Q: The target is an NlpC/P60 domain-containing protein from Moraxellaceae.

Target sequence: MWDAIKYDADKYCCEHFLIDAYKHYTGIDISNKLLTSGFFSASNLRQFVPVIEPSQHTIVLFRDKGKAHVGLWIDGRVLHLEPQGVVWQPLDYIKRDFDRVVFYELSE

Starting minibinder: QKYKDSLTLTVDFEKEEEPVDDGGEVYLVKLRFTEDGESYVVVHLETDKDESYPATLYNLDTKEKTRVKKVKIIDNQ

Folding the sequences together gives this model.
């Protein structure tokens, strides 16, 4: 249950929630892959592989003009953190606010 | 999930690419090709600095998805 999660632009936003949710569902801690040099920087992307279609636990990256947002694909929708709280929404609702969507998984 | 350690592409392929970072330094690349009568797509990220990439290989005829640890693209035959 995600009811206790609170958005804080300086301390806890979408990428922090992604790390916590990913660990909850998969048991894997991806914080070192995402926080070291900026979210999905070129150096971090080598630890992931893109996929054409999302599946369970696929990471969903949204981009638009110098902004980025992320979520986790769970049961056909995107679990992600917005300023108003944690939401679980169809991809089509979210992607209207962004130019690009890319799906990523761990390369293993 | 099927896995391969490496794949080298030296055959002709159709390439699609688009930038996925703000600086235009990282591209999402899709390579489409045919081998042994079956159609494939390889998806990976590309930068100027890397000679090989982790990738996902899709067989479009069988629907099989293979995780590839290294993909090398060689332009000449």
């Amino acid at each position: 249950m995600w009811d206790a999660i609170k958005y804080d632009a300086d301390k806890y936003c979408c990428e922090h929630f992604l790390i916590d949710a990913y660990k909850h569902y998969t048991g894997i801690d991806i914080s070192n892959k995402l926080l070291t040099s900026g979210f999905f920087s070129a150096s971090n992307l080598r630890q992931f592989v893109p996929v054409i279609e999302p599946s369970q636990h696929t990471i969903v990256l949204f981009r638009d003009k110098g902004k980025a947002h992320v979520g986790l694909w769970i049961d056909g929708r995107v679990l992600h953190l917005e300023p108003q709280g944690v939401v679980w929404q169809p991809l089509d609702y979210i992607k209207r606010d962004f130019d690009r969507v890319v799906f990523y998984e761990l390369s293993e | 999930q099927k896995y391969k350690d490496s794949l080298t592409l030296t055959v002709d392929f159709e390439k699609e690419e688009e930038p996925v970072d703000d600086g235009g330094e990282v591209y999402l690349v899709k390579l489409r090709f045919t081998e042994d009568g079956e159609s494939y797509v390889v998806v990976h990220l590309e930068t100027d600095k890397d000679e090989s990439y982790p990738a996902t290989l899709y067989n479009l005829d069988t629907k099989e998805k293979t995780r590839v640890k290294k993909v090398k693209i060689i332009d000449n035959q």

All structures and outcomes here are computed by a model, and none has been tested experimentally.

What happens in the first trial, with D22V and K65Y in the binder?

A: Computed binding goes down, so the starting design remains the current lead. In that design, binder D22 forms a salt bridge with target R63 and a hydrogen bond to the backbone of target G66, while binder K65 pairs with target E105. Removing both charges may explain the drop, but the model cannot place the variant reliably, and neither substitution can be singled out.

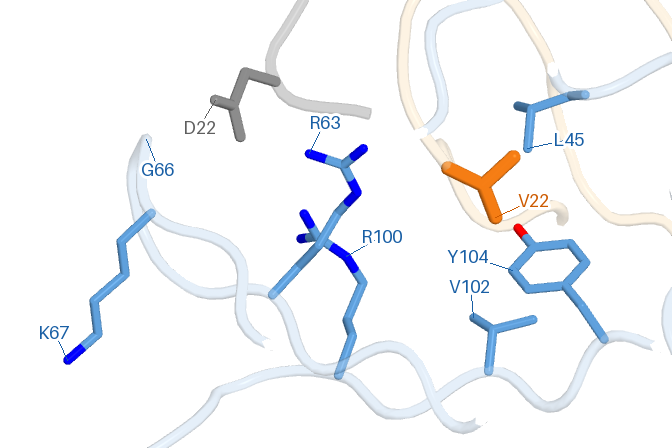
D22V overlaid on the earlier pose near target R63 and G66, with the old side chain gray, the new one orange and target residues blue. Each close-up shows one of several predicted models, with close polar atoms joined by dashes; the description keeps to bonds found in a majority of the models.

Q: What about E25R with H44F?

A: This pair is predicted to bind better and becomes the current lead. Binder loop position 25 has no lasting contact with the target as either glutamate or arginine, and strand position 44 only grazes target P50 before and after. Binder V20 even loses its contact with target V102. The contacts do not explain the gain.

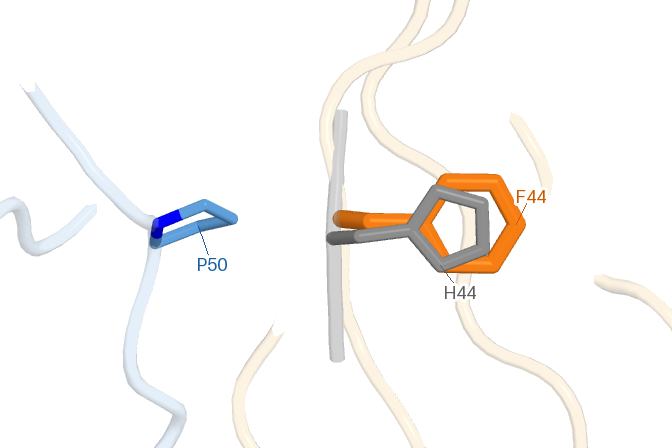
H44F beside target P50.

Q: How do D21S and V43A fare together?

A: The variant scores below the current lead and is set aside. In a binder loop, S21 makes hydrogen bonds to the backbone of target F39 and S41, where aspartate had no stable partner. On a binder strand, the smaller A43 keeps target P50 but no longer reaches I52. Binder Y58 also trades its hydrogen bond to the target I52 backbone for contact with E53. New hydrogen bonds evidently do not guarantee a better prediction.

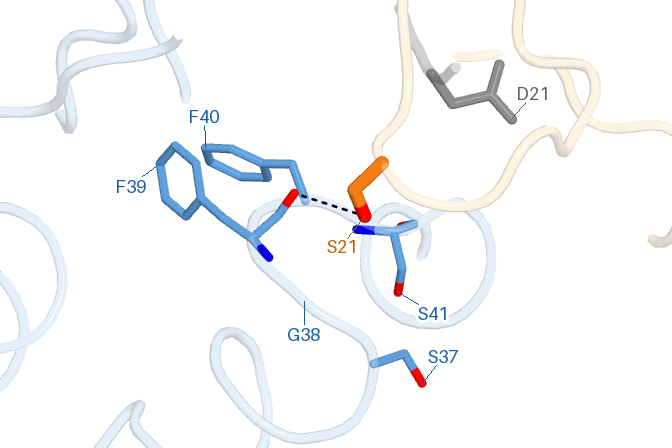
D21S near target F39 and S41, with the old binder overlaid on the new pose.

Q: And L45I in the binder?

A: Computed binding stays about level, and the leucine is kept. Either side chain reaches from its strand to target L45, P50 and Y104, although the variant loses the contact between binder V41 and target I52. This hydrophobic patch seems to accept both shapes.

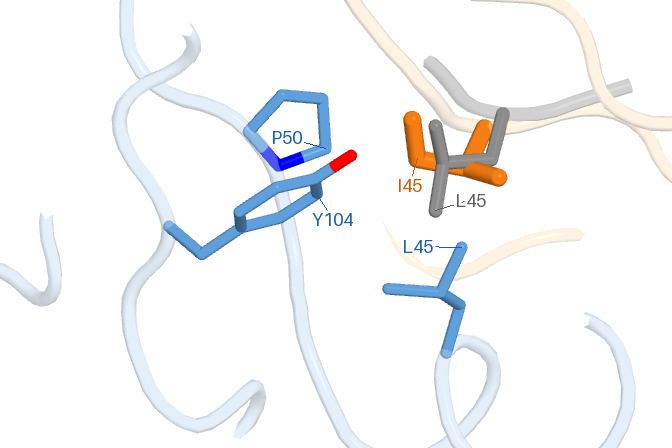
Binder L45I against target L45, P50 and Y104.

Q: What does V43A do when paired with T56S?

A: The design is more likely to bind, by the model, and both substitutions carry forward. Binder A43 again holds target P50 and lets go of I52. On the neighboring strand, S56 preserves threonine's hydrogen bond to the target P50 backbone and its contact with V51. Binder Y58 makes the same trade as before, but now binder K65 gains hydrogen bonds to the target E53 backbone and S55. Smaller side chains may let the sheet settle differently, though V43A also appeared in a lower-scoring pair and neither change is tested alone.

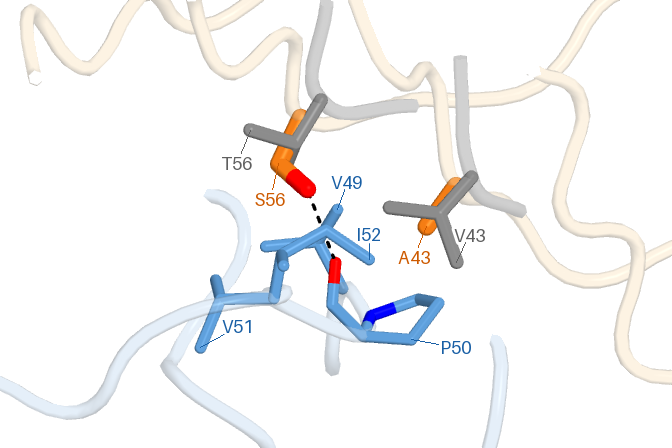
T56S and V43A along target V49, P50, V51 and I52.

Q: What comes of A55Y?

A: It is predicted to bind worse, so alanine stays. This binder strand position only brushes target V49, and the large aromatic ring adds no real contact there. Binder K65 picks up a contact with target V51, but nothing in the contacts accounts for the decline.

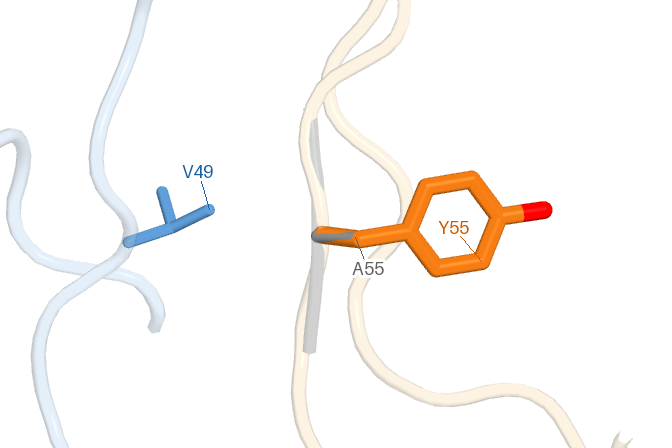
A55Y next to target V49.

Q: How about P19D together with A43V?

A: Computed binding falls, and the current lead holds. Binder D19 keeps proline's backbone hydrogen bond to target R63 but loses its snug contact with that residue. The restored V43 reaches target V51 and I52 as well as P50, and binder D21 gains a hydrogen bond to the target F40 backbone. However, binder K65 loses its links to target E53, S55 and E105. That polar network may be worth more than the added hydrophobic contact.

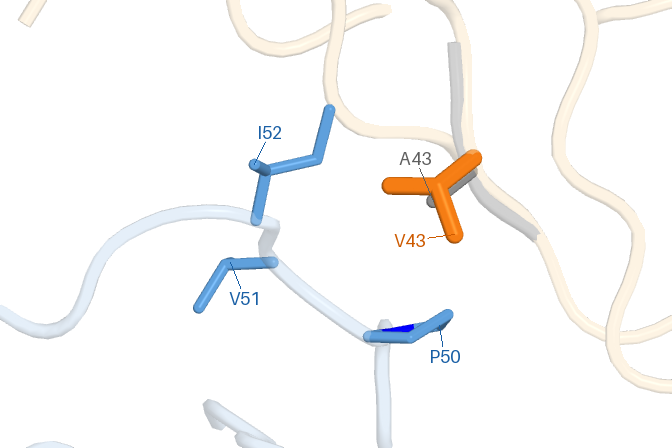
A43V facing target P50, V51 and I52.

Q: What is the effect of E16W?

A: The prediction hardly moves, and the substitution is not kept. Binder E16, on a strand, lies against target R100 and forms a salt bridge with it, whereas tryptophan only skims it. Binder D21 also loses touch with target G38. The salt bridge appears dispensable.

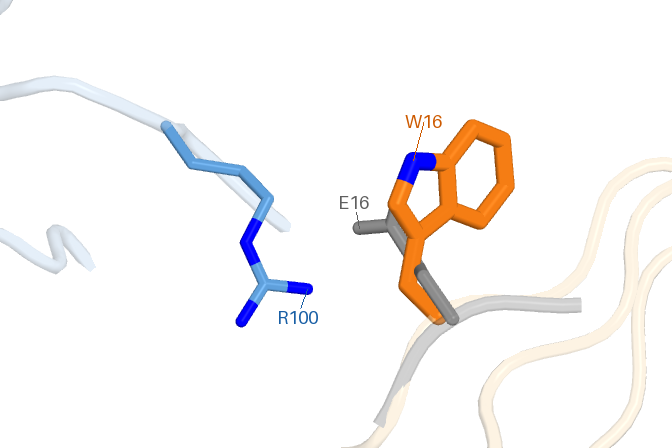
E16W beside target R100.

Q: And V26L?

A: Computed binding goes up, making this the current lead. From a binder loop, both valine and leucine meet A42 and L45 on a target helix, and the longer leucine plausibly fills that nonpolar surface better. Elsewhere, binder P19 and V20 gain backbone hydrogen bonds to target R100 and R63 respectively, and binder A43 reaches target I52. The gain comes even though binder E16 loses its salt bridge to target R100, and binder E18 its links to target R63 and Y104.

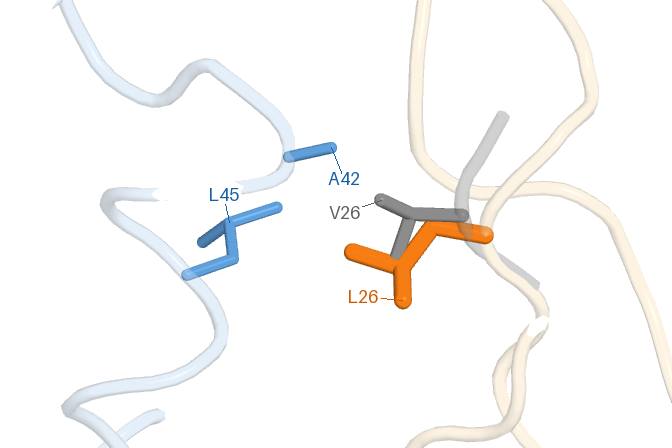
V26L against target A42 and L45.

Q: What does E18D do?

A: It scores about the same, so glutamate remains. Binder E18, on a strand, now forms a salt bridge with target R100, which the shorter aspartate scarcely reaches. The bridge from binder E51 to target R46 also disappears. As with E16W, a charge pair at target R100 seems to count for little.

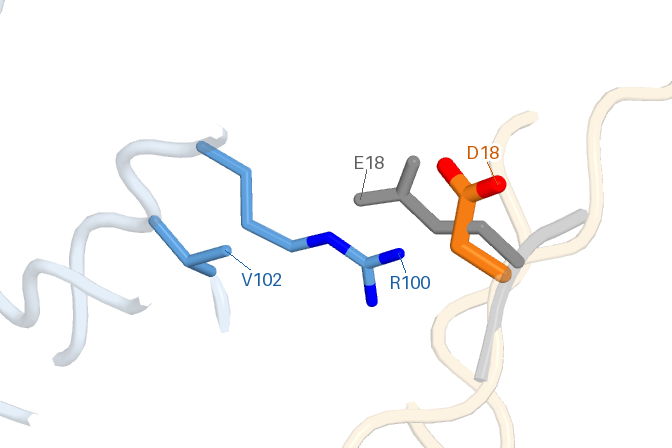
E18D near target R100 and V102.

Q: How does D22M with V41R turn out?

A: This variant is far less likely to bind, by the model, and is dropped. In the current lead, binder D22 pairs with target R63, and binder V41 rests on target I52 from a strand. Methionine cannot form the salt bridge, and arginine brings a long, charged side chain to a hydrophobic contact. Either could be responsible, and the new arrangement is too uncertain to read.

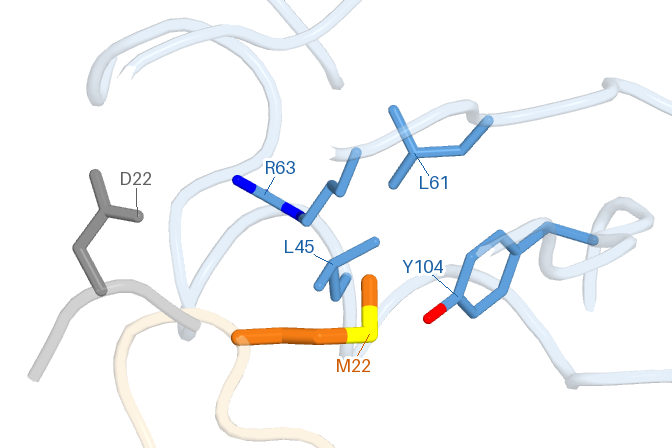
D22M overlaid on the earlier pose near target L45, L61, R63 and Y104.

Q: What about L28S with P54L?

A: The pair is predicted to bind much worse, leaving the current lead in place. Binder L28, on a strand, covers target P50 and V102, while binder P54, in a loop, lies against target V49 and S107. Serine probably leaves hydrophobic surface uncovered, and replacing proline may loosen the loop. No dependable placement emerges to tell these explanations apart.

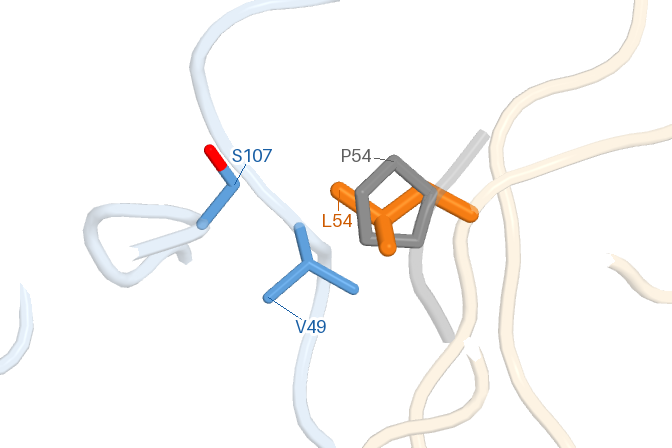
P54L near target V49 and S107.

Q: And K65R?

A: Computed binding is essentially unchanged, and lysine is retained. At this binder strand position, arginine keeps the salt bridge to target E105 and the hydrogen bond to S55, losing the bond to the E53 backbone. Either positive side chain seems to serve.

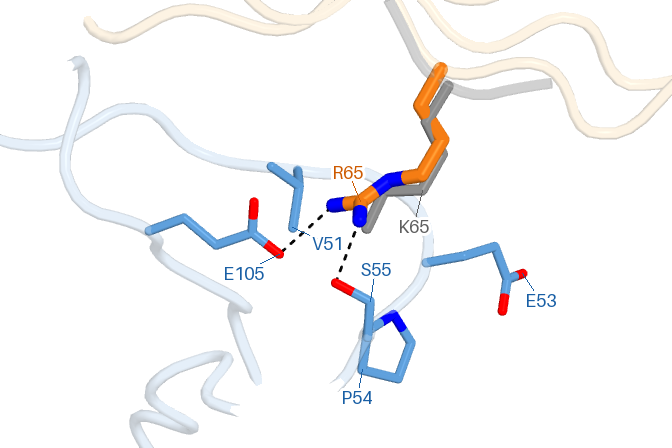
K65R among target V51, E53, P54, S55 and E105.

Q: What happens with V11G, K30I, T47S and S52T together?

A: The combination scores above the current lead and replaces it. Binder loop positions 11 and 52 have no consistent target contact before or after, and loop position 47 stays at the fringe of target R46. On a binder strand, K30 rests against target I52, while I30 only grazes it. Binder E51 loses its salt bridge to target R46, and binder P54 its contact with target S107. These contacts leave the improvement unexplained, and no single substitution can take the credit.

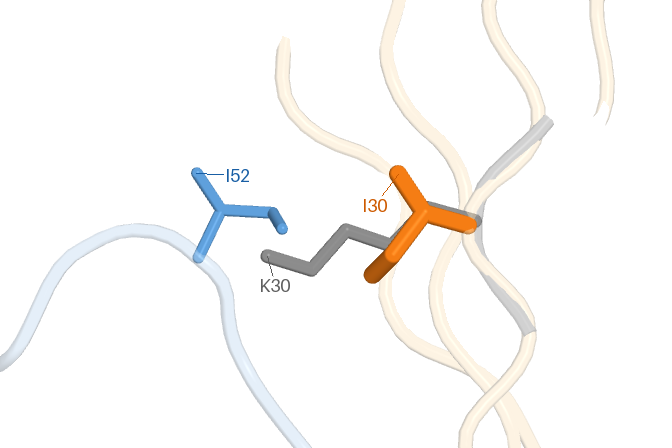
K30I beside target I52.

Q: How do V20I, A43H, L45I and P54R fare?

A: Computed binding drops sharply, the model finds no convincing way to seat the variant, and none is kept. In the current lead, binder V20 meets target L45, binder A43 meets target P50 and I52, binder L45 meets target L45, P50 and Y104, and binder P54 meets target V49. L45I alone was neutral earlier and V20I is conservative, so suspicion falls on the bulky, polar histidine and arginine at nonpolar contacts. That remains an inference.

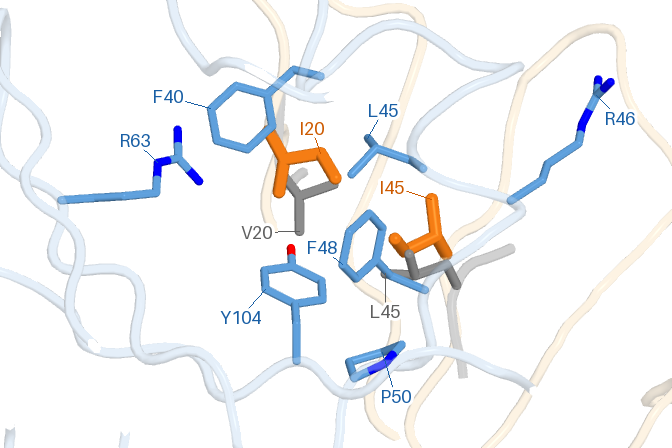
Binder L45I and V20I near target F40, L45, P50 and Y104.

Q: What about E18D with P19D?

A: The model rates it about equal, so the current lead stands. Binder E18 has only slight contact with target R100 in this background, and D18 forms a salt bridge with it, as does binder D22. Binder D19 keeps proline's backbone hydrogen bond to target R100, while binder V20 loses target L45. Extra charge pairing here brings no net predicted benefit.

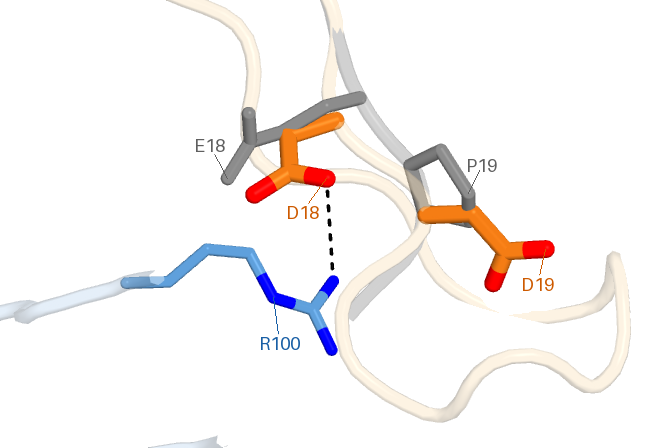
P19D and E18D around target R100.

Q: Which design is best overall?

A: The one from trial 14, which is predicted to bind far better than the start, with a confidently modelled interface. It carries V11G, E25R, V26L, K30I, V43A, H44F, T47S, S52T and T56S.

Final sequence: QKYKDSLTLTGDFEKEEEPVDDGGRLYLVILRFTEDGESYVVAFLESDKDETYPASLYNLDTKEKTRVKKVKIIDNQ

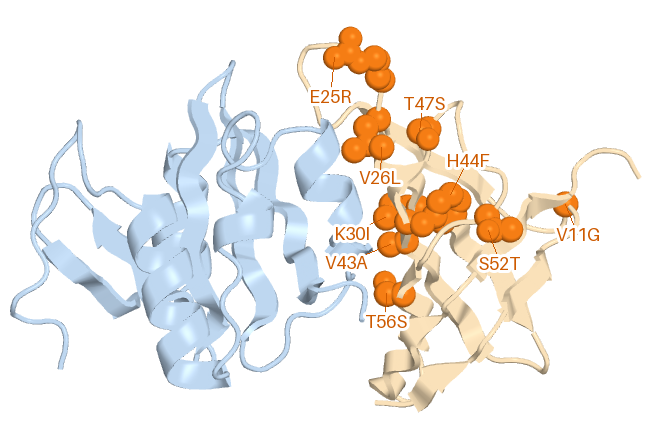
The final complex, with the target pale blue, the binder pale orange and side chains that differ from the start as orange spheres.

Q: What does this target want from a binder?

A: The predictions favor nonpolar cover over target V49, P50, V51 and I52, supplied by binder L28, V41, A43, L45, P54 and Y58. Binder position 45 accepts leucine or isoleucine. Leucine at binder position 26, against the target helix around A42, is the only gain traced to a single substitution. Small side chains at binder 43 and 56 do well together, with S56 hydrogen bonding to the target P50 backbone.

Beside that patch, the modelled interface favors positive side chains at binder 65 and 67, which pair with target E105 and hydrogen bond to nearby loop residues. Binder position 19 bonds to target R100 through its backbone, while salt bridges to that arginine appear optional.

The predictions disfavor tyrosine at binder 55. They also disfavor combinations that put polar or charged side chains at binder 28, 41, 43 or 54, replace P54, or strip the charge from D22 or K65, although those changes are never tested singly.